Designing a nanobody against an excisionase-family DNA binding domain

The starting design was a nanobody of 115 residues, modelled against a DNA binding domain-containing protein of the excisionase family from Sphingomonadaceae. It sat across a target helix and a nearby stretch of strands and loops. All structures and binding outcomes here were computed, and none was measured.

Target sequence: MIRKVKSEASVYASTDMVVASPLAVRVPQAVAMLGISRSKLYEFIQSGEIEIVKIGRATLLPVDGLGRFLEKHRNIQNPDA

Starting nanobody: QVQLVESGGALVQPGGSLRLSCAASGFTISNGVLRWYRQAPGKEREWVAGMMDDESYTSYEDSVKGRFTISRDDARNTVYLQMNSLKPEDTAVYYCNVRSSGNYWGQGTQVTVSS

The two are predicted to dock like this:
Amino acid sequence: MIRKVKSEASVYASTDMVVASPLAVRVPQAVAMLGISRSKLYEFIQSGEIEIVKIGRATLLPVDGLGRFLEKHRNIQNPDA
Amino acid sequence: QVQLVESGGALVQPGGSLRLSCAASGFTISNGVLRWYRQAPGKEREWVAGMMDDESYTSYEDSVKGRFTISRDDARNTVYLQMNSLKPEDTAVYYCNVRSSGNYWGQGTQVTVSS
């Protein structure tokens, strides 16, 4: 009798979930993800507070860099009770 | 050989104007995010001005808005900072930065605003 073991990899291999886990995004998606204006995002890019990577003419924002940016601002706003 | 070289820093009187230049060689600025920073004595380096790689947006630190203008000349592969209505608090070493496939910095040019 062959026993099948369900793999967590098969759950993550669903084709519909591929777009939910990008390593980097372009500006329009970064705007949507952060919930700030495009002008404000450009200011953070230009000031260096938000990391970018250039590949040819493409401007990409690493998703972990967006996370670090948010975490920096969260720590200021959440004092211990 | 990759290089950014700033020039145009000088001693000027309050209310004066200067134009800084930042000439790039060994790479093109045309696809880069362009930035100017400055560092006053005893202070940390601060961002001053920036331009997106497609020229779609420029931005400035609050204390220089309306007085400074970032621009570029792709034919000369050069970034500029026009500085008007200069104040003693603008005294600093000014650094050019180009973020393209690499992250390139110049050596800086000294601006001194004093009577």
């Amino acid at each position: 009798m062959i026993r099948k073991v369900k793999s967590e990899a098969s759950v993550y291999a669903s084709t519909d979930m591929v777009v939910a886990s990008p390593l980097a995004v372009r500006v329009p998606q970064a705007v949507a993800m952060l919930g700030i204006s495009r002008s404000k995002l450009y200011e953070f890019i230009q000031s260096g507070e938000i990391e970018i990577v250039k590949i040819g003419r493409a401007t990409l924002l690493p998703v972990d860099g967006l996370g670090r940016f948010l975490e920096k601002h969260r720590n200021i706003q959440n004092p211990d009770a | 050989q990759v290089q950014l070289v700033e020039s145009g820093g000088a001693l000027v009187q309050p209310g004066g104007s200067l134009r800084l230049s930042c000439a790039a060689s060994g790479f093109t600025i045309s696809n880069g995010v362009l930035r100017w920073y400055r560092q006053a004595p005893g202070k940390e380096r601060e961002w001053v001005a920036g331009m997106m790689d497609d020229e779609s947006y420029t931005s400035y630190e609050d204390s220089v808005k309306g007085r400074f203008t970032i621009s570029r000349d792709d034919a000369r592969n050069t970034v500029y900072l026009q500085m008007n209505s200069l104040k003693p608090e603008d005294t600093a070493v000014y650094y050019c930065n180009v973020r393209s496939s690499g992250n390139y910095w110049g050596q800086g040019t000294q601006v001194t605003v004093s009577s």

Numbering runs sequentially along each chain and follows no antibody scheme. On the helix side, the binder's V33, R35, W47, M52, Y57 and S59 surrounded the target's Q46, while binder Y37 hydrogen-bonded to the backbone of target S47. On the other side, binder N31 and D53 engaged the target's K54, and binder R99 lay against target I52. Every mutation below is in the binder, and each variant was made from and compared with the baseline, the best design up to that point.

G50R+T58S+S59F+S100E was predicted to bind much more weakly, and no reliable pose emerged. In CDR2, G50 and T58 had only grazed the target's Q46, while S59 had hydrogen-bonded to it. Bulky arginine and phenylalanine may have crowded that spot, but no single mutation could be blamed.

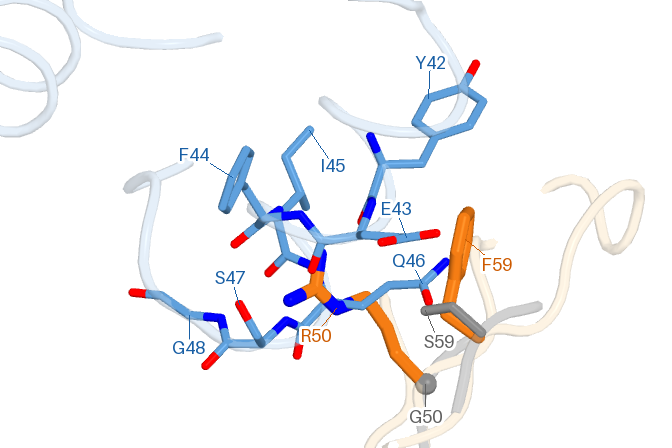
S59F and G50R overlaid on the earlier pose near target Y42 to G48, with old side chains gray, new ones orange and target residues blue. Here and below, any dashes link polar atoms that lie close in one sampled model; the text goes by what most predictions agree on, which may be fewer bonds.

S100D was predicted to be harmful. Serine and aspartate at this CDR3 position both barely reached the target's K54. An acid near a lysine can look attractive, but no salt bridge formed, and the contacts did not explain the loss.

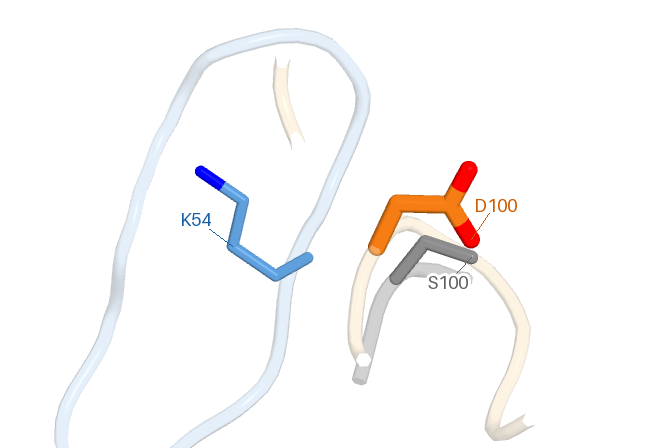
S100D beside target K54.

R99K was expected to be a stronger binder and became the baseline. The CDR3 arginine had packed against the target's I52 and hydrogen-bonded to its backbone, whereas lysine kept only the packing. That bond was evidently dispensable, though why lysine did better was unclear.

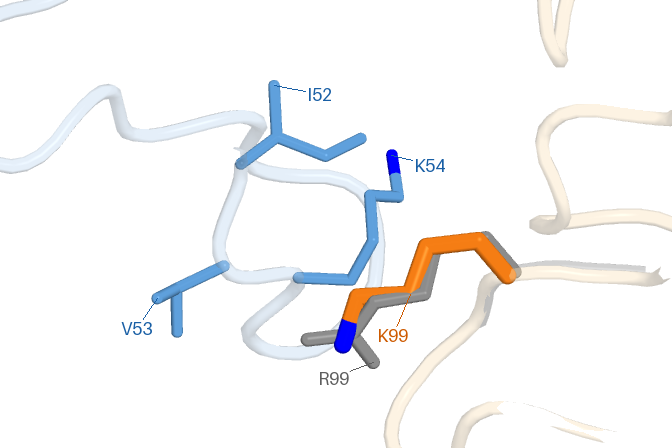
R99K with target I52, V53 and K54.

G50Y was predicted to bind far more weakly. The glycine had just brushed the target's Q46, and with tyrosine the complex could not be placed with confidence. A glycine that makes little contact may still matter because it leaves room for the target.

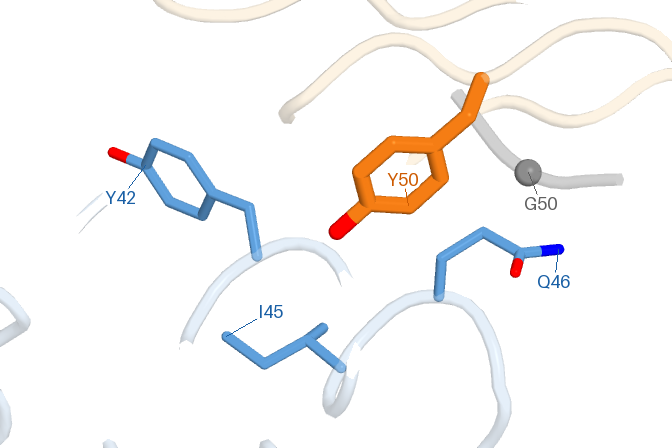
G50Y with target Y42, I45 and Q46.

S59T was expected to be a weaker binder. Serine had rested against the target's E43 and hydrogen-bonded to Q46 through both backbone and side chain. Threonine touched both residues without those bonds, and binder V33 lost its packing on target I45 and Q46. The added methyl group probably disturbed a close fit, even though the hydroxyl remained.

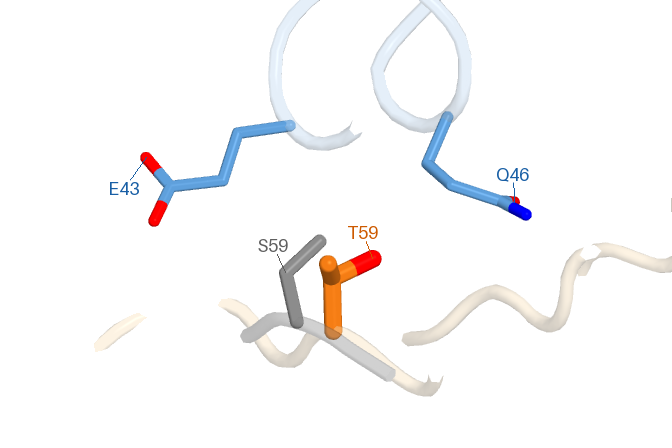
S59T with target E43 and Q46.

D53E was predicted to bind more tightly and was carried forward. Glutamate kept this CDR2 position's salt bridge to the target's K54, and added a hydrogen bond to target T59 along with packing and a backbone hydrogen bond to target R57. The backbone of binder S30 also bonded to that arginine, although binder R72 now lay near its like charge. The extra methylene seems to have let the same negative charge serve more of this basic patch.

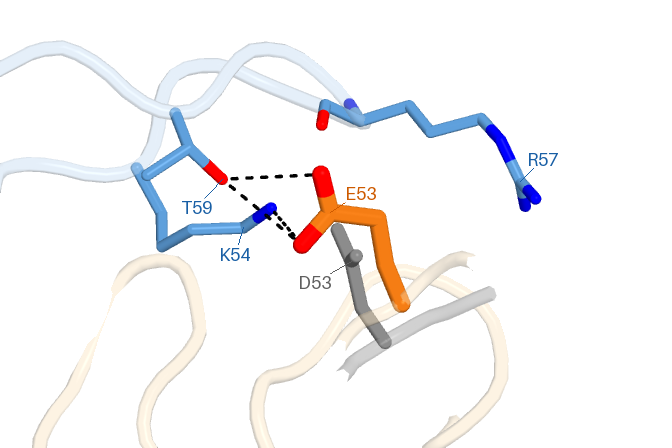
D53E with target K54, R57 and T59.

N31I+E53D+Y57L+T58A was predicted to bind more weakly. Isoleucine and leucine preserved the contacts of the residues they replaced, and position 58 stayed marginal. Aspartate kept the salt bridge to target K54 but gave up target R57 and T59. Undoing the previous gain was a plausible cause, though the other mutations may have contributed.

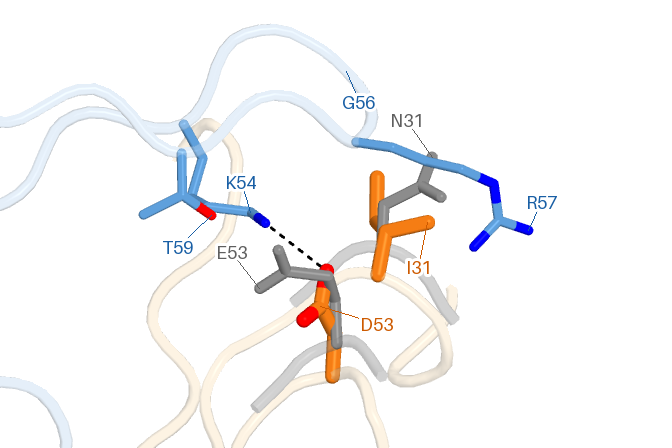
N31I and E53D with target K54, G56, R57 and T59.

N31K was predicted to be harmful. In CDR1, asparagine had packed on the target's G56 and R57 while its backbone bonded to target K54. Lysine lost all of this and put a positive charge beside the arginine, and binder S30 lost its bond there too. Repulsion from the basic patch was the likely reason.

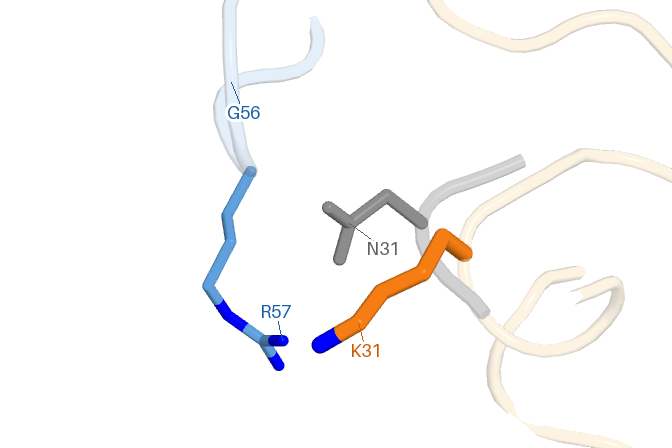
N31K with target G56 and R57.

S30Y+N31D+Y57R+S100A was expected to be a stronger binder and became the new baseline. Y30 added packing against the target's R57, and D31 kept the asparagine's contacts while bringing a negative charge to the basic patch. The binder's new R57 held on to target Y42 and Q46, despite lying near the like charge of target R38. A100 remained peripheral, and binder M52 gained contact with target T59. The CDR1 changes made chemical sense, but the gain could be credited only to the set.

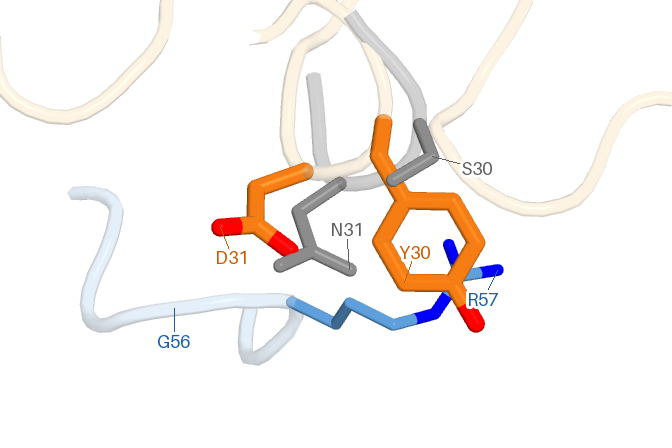
N31D and S30Y with target G56 and R57.

G32P was predicted to bind much more weakly. Glycine had scarcely touched the target's K54, and proline made no stable contact. The damage appeared nearby: binder Y30 and E53 lost their backbone bonds to target R57, and binder D31 came off target G56. Proline restricts the backbone and may have bent CDR1 out of its useful shape.

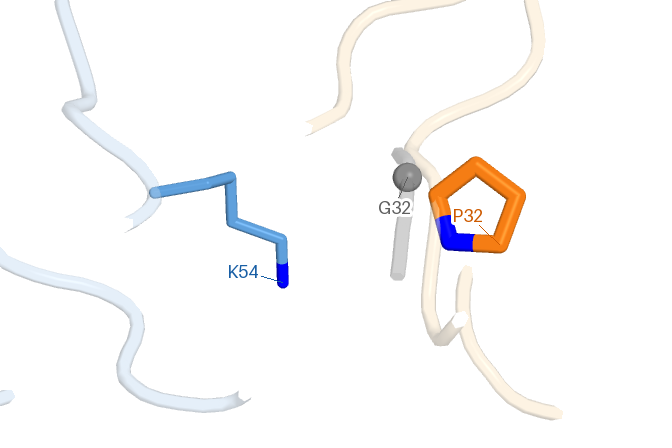
G32P beside target K54.

G50P+D54E+S59T+S101T was expected to be a far weaker binder and gave no dependable pose. Binder D54 and S101 had been at the fringe of the interface. Suspicion fell more naturally on the residues by target Q46, since S59T had already been unfavorable alone and proline replaced the sensitive G50, but their effects were not separated.

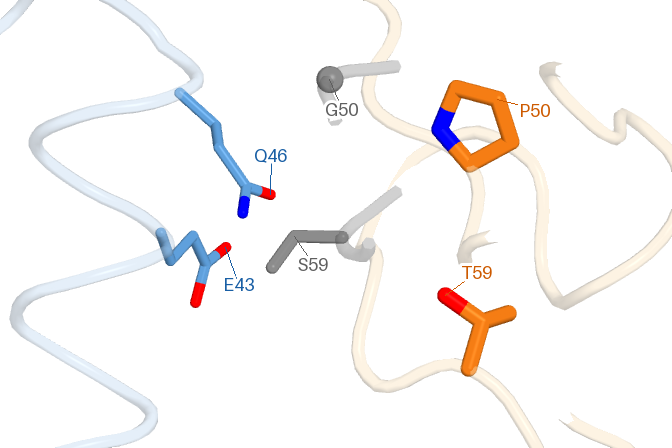
S59T and G50P overlaid on the earlier pose, with target E43 and Q46.

G50H was predicted to be very harmful. As with tyrosine, the glycine's light touch on target Q46 gave way to a complex with no convincing pose. Two different rings had now failed alone at this position, which pointed to a lack of space.

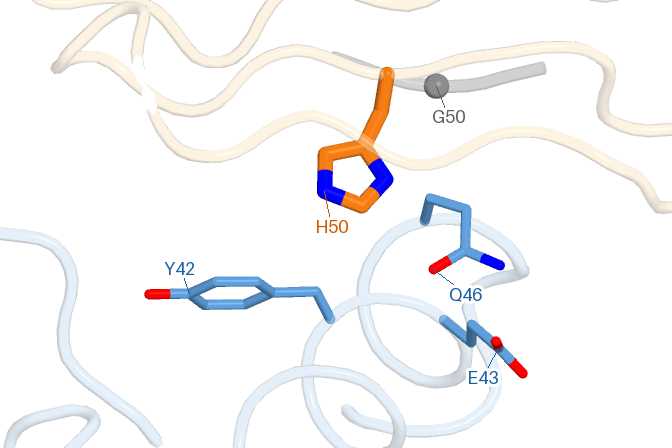
G50H with target Y42, E43 and Q46.

D31N+E53D+R57Y+A100S, which restored four starting residues, was predicted to bind far more weakly. Positions 31 and 100 kept their contacts, and the tyrosine even gained packing and a hydrogen bond at target S39. However, D53 lacked glutamate's bond to target T59 and its packing on target R57, and binder M52 also left T59. Those losses and the removal of D31's charge may have outweighed the new contacts.

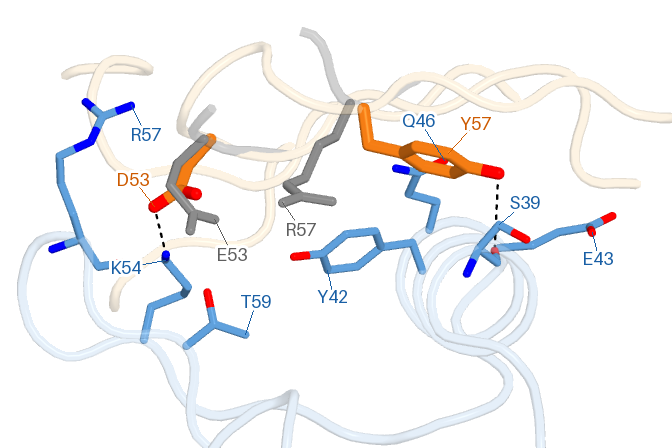
R57Y and E53D with target S39, Y42, Q46, K54, R57 and T59.

D31N+G50A+M51R+S59E was expected to be a much weaker binder, with no trustworthy pose. It removed an acid from the basic patch and changed three residues around the target's Q46, including the hydrogen-bonding S59. Glutamate there might also have been repelled by target E43. Whether alanine alone would fit at position 50 remained unknown.

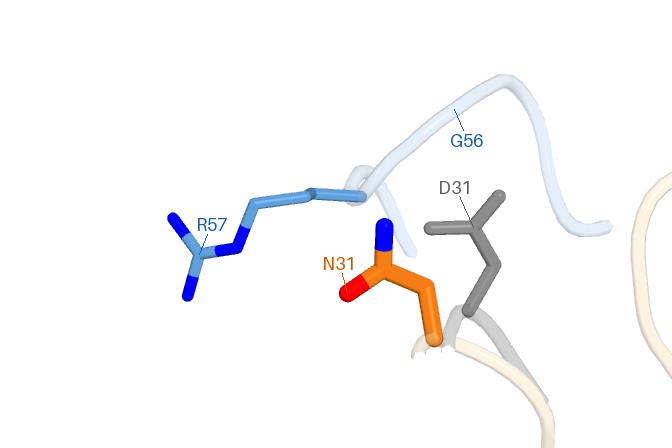
D31N with target G56 and R57.

Y30F was predicted to be harmless, though no improvement, so the baseline kept tyrosine. Phenylalanine made the same backbone bond and packing with the target's R57. The hydroxyl therefore appeared unnecessary, as would be expected if the ring supplied the contact with arginine.

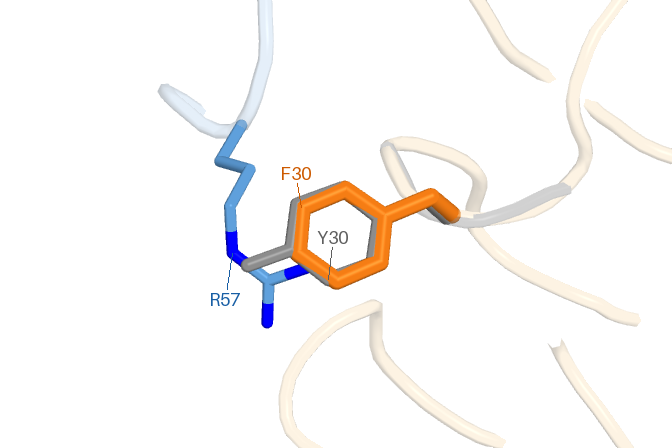
Y30F beside target R57.

Y30P+D31E+V33L+R35K was predicted to bind much more weakly and could not be confidently positioned. Binder Y30 and D31 had held the target's loop, V33 had nestled against target I45, Q46 and I52, and R35 had bonded to the backbone of I45 and Q46. Three of the swaps were conservative, but together with the proline they disturbed both sides of the interface, leaving the cause unresolved.

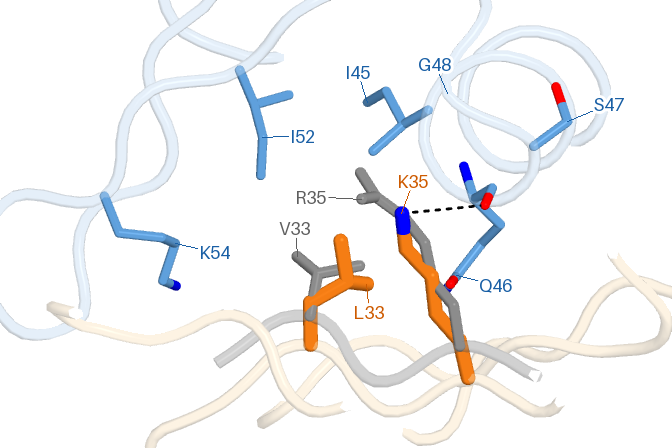
R35K and V33L with target I45, Q46, S47, G48, I52 and K54.

D31G was expected to be a weaker binder. Glycine retained the backbone bond to the target's K54 but could not pack on target G56 and R57, and binder Y30 and V33 lost contacts as well. The side chain seemed to help seat CDR1, through its shape, its charge or both.

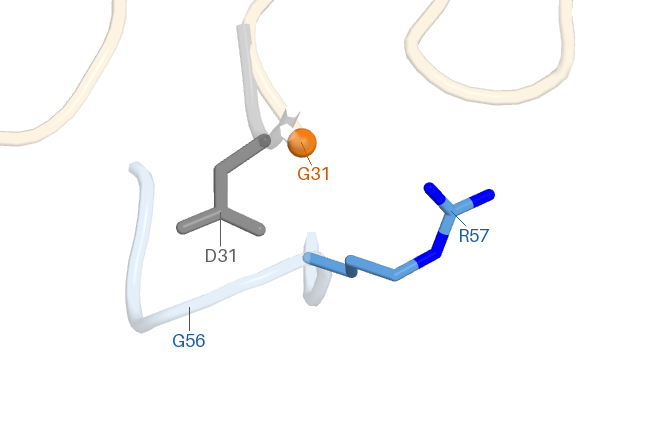
D31G with target G56 and R57.

E53R was predicted to be severely harmful. Glutamate had linked the target's K54, R57 and T59, whereas arginine found no lasting partner. The pose shifted, and binder Y30 lost its hold on target R57. Replacing a salt bridge with a large positive side chain probably drove the binder off this patch.

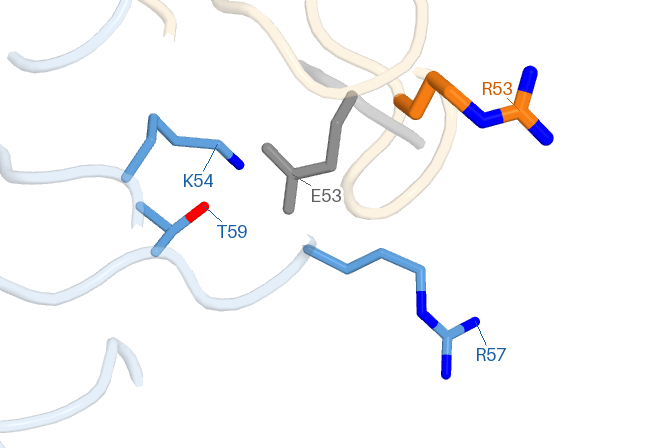
E53R with target K54, R57 and T59.

S101Y was predicted to leave binding about the same and was not kept. Both residues only skimmed the target's K54, suggesting that this CDR3 position had room to spare and little to grip.

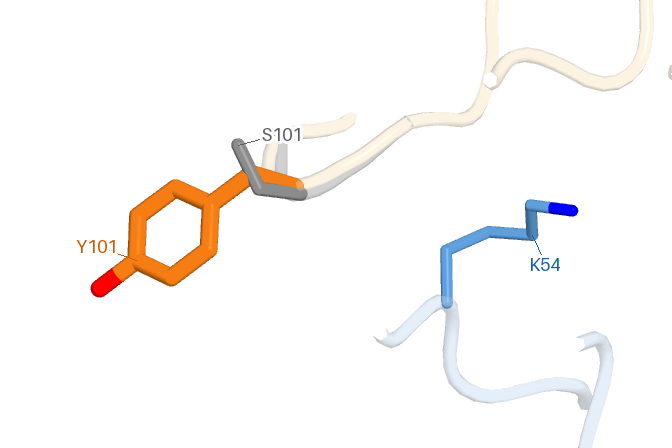
S101Y beside target K54.

The best design overall carried S30Y+N31D+D53E+Y57R+R99K+S100A. It had a confidently modelled interface and was predicted to bind far more tightly than the starting nanobody.

Final nanobody: QVQLVESGGALVQPGGSLRLSCAASGFTIYDGVLRWYRQAPGKEREWVAGMMEDESRTSYEDSVKGRFTISRDDARNTVYLQMNSLKPEDTAVYYCNVKASGNYWGQGTQVTVSS

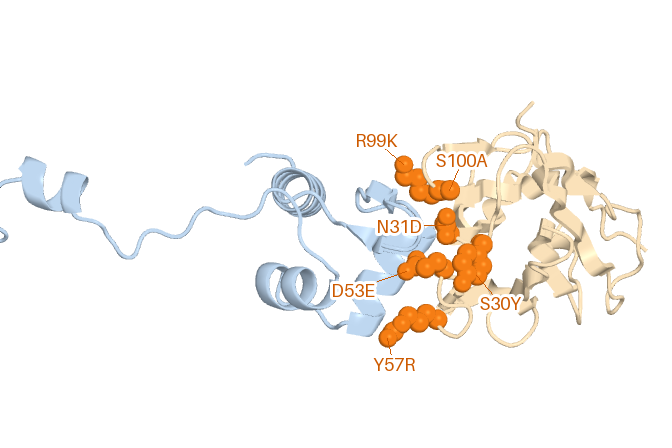
The whole final complex, with the target pale blue, the binder pale orange and side chains that differ from the start as orange spheres.

The predictions favored a binder that gripped two neighboring areas. At the target's K54, G56, R57 and T59, they favored glutamate at binder position 53, a side chain such as aspartate at 31 and glycine over proline at 32, with either tyrosine or phenylalanine serving at 30. Positive charge at 31 or 53 was disfavored. Around the target's Q46, they favored glycine at binder position 50 and serine at 59, while V33, R35, Y37, W47, M52 and R57 supplied packing and hydrogen bonds whose individual worth was not established. Lysine was preferred to arginine at binder position 99, against target I52. The main things to avoid were bulk beside target Q46, like charges facing the basic patch, proline in CDR1 and aspartate at binder position 100.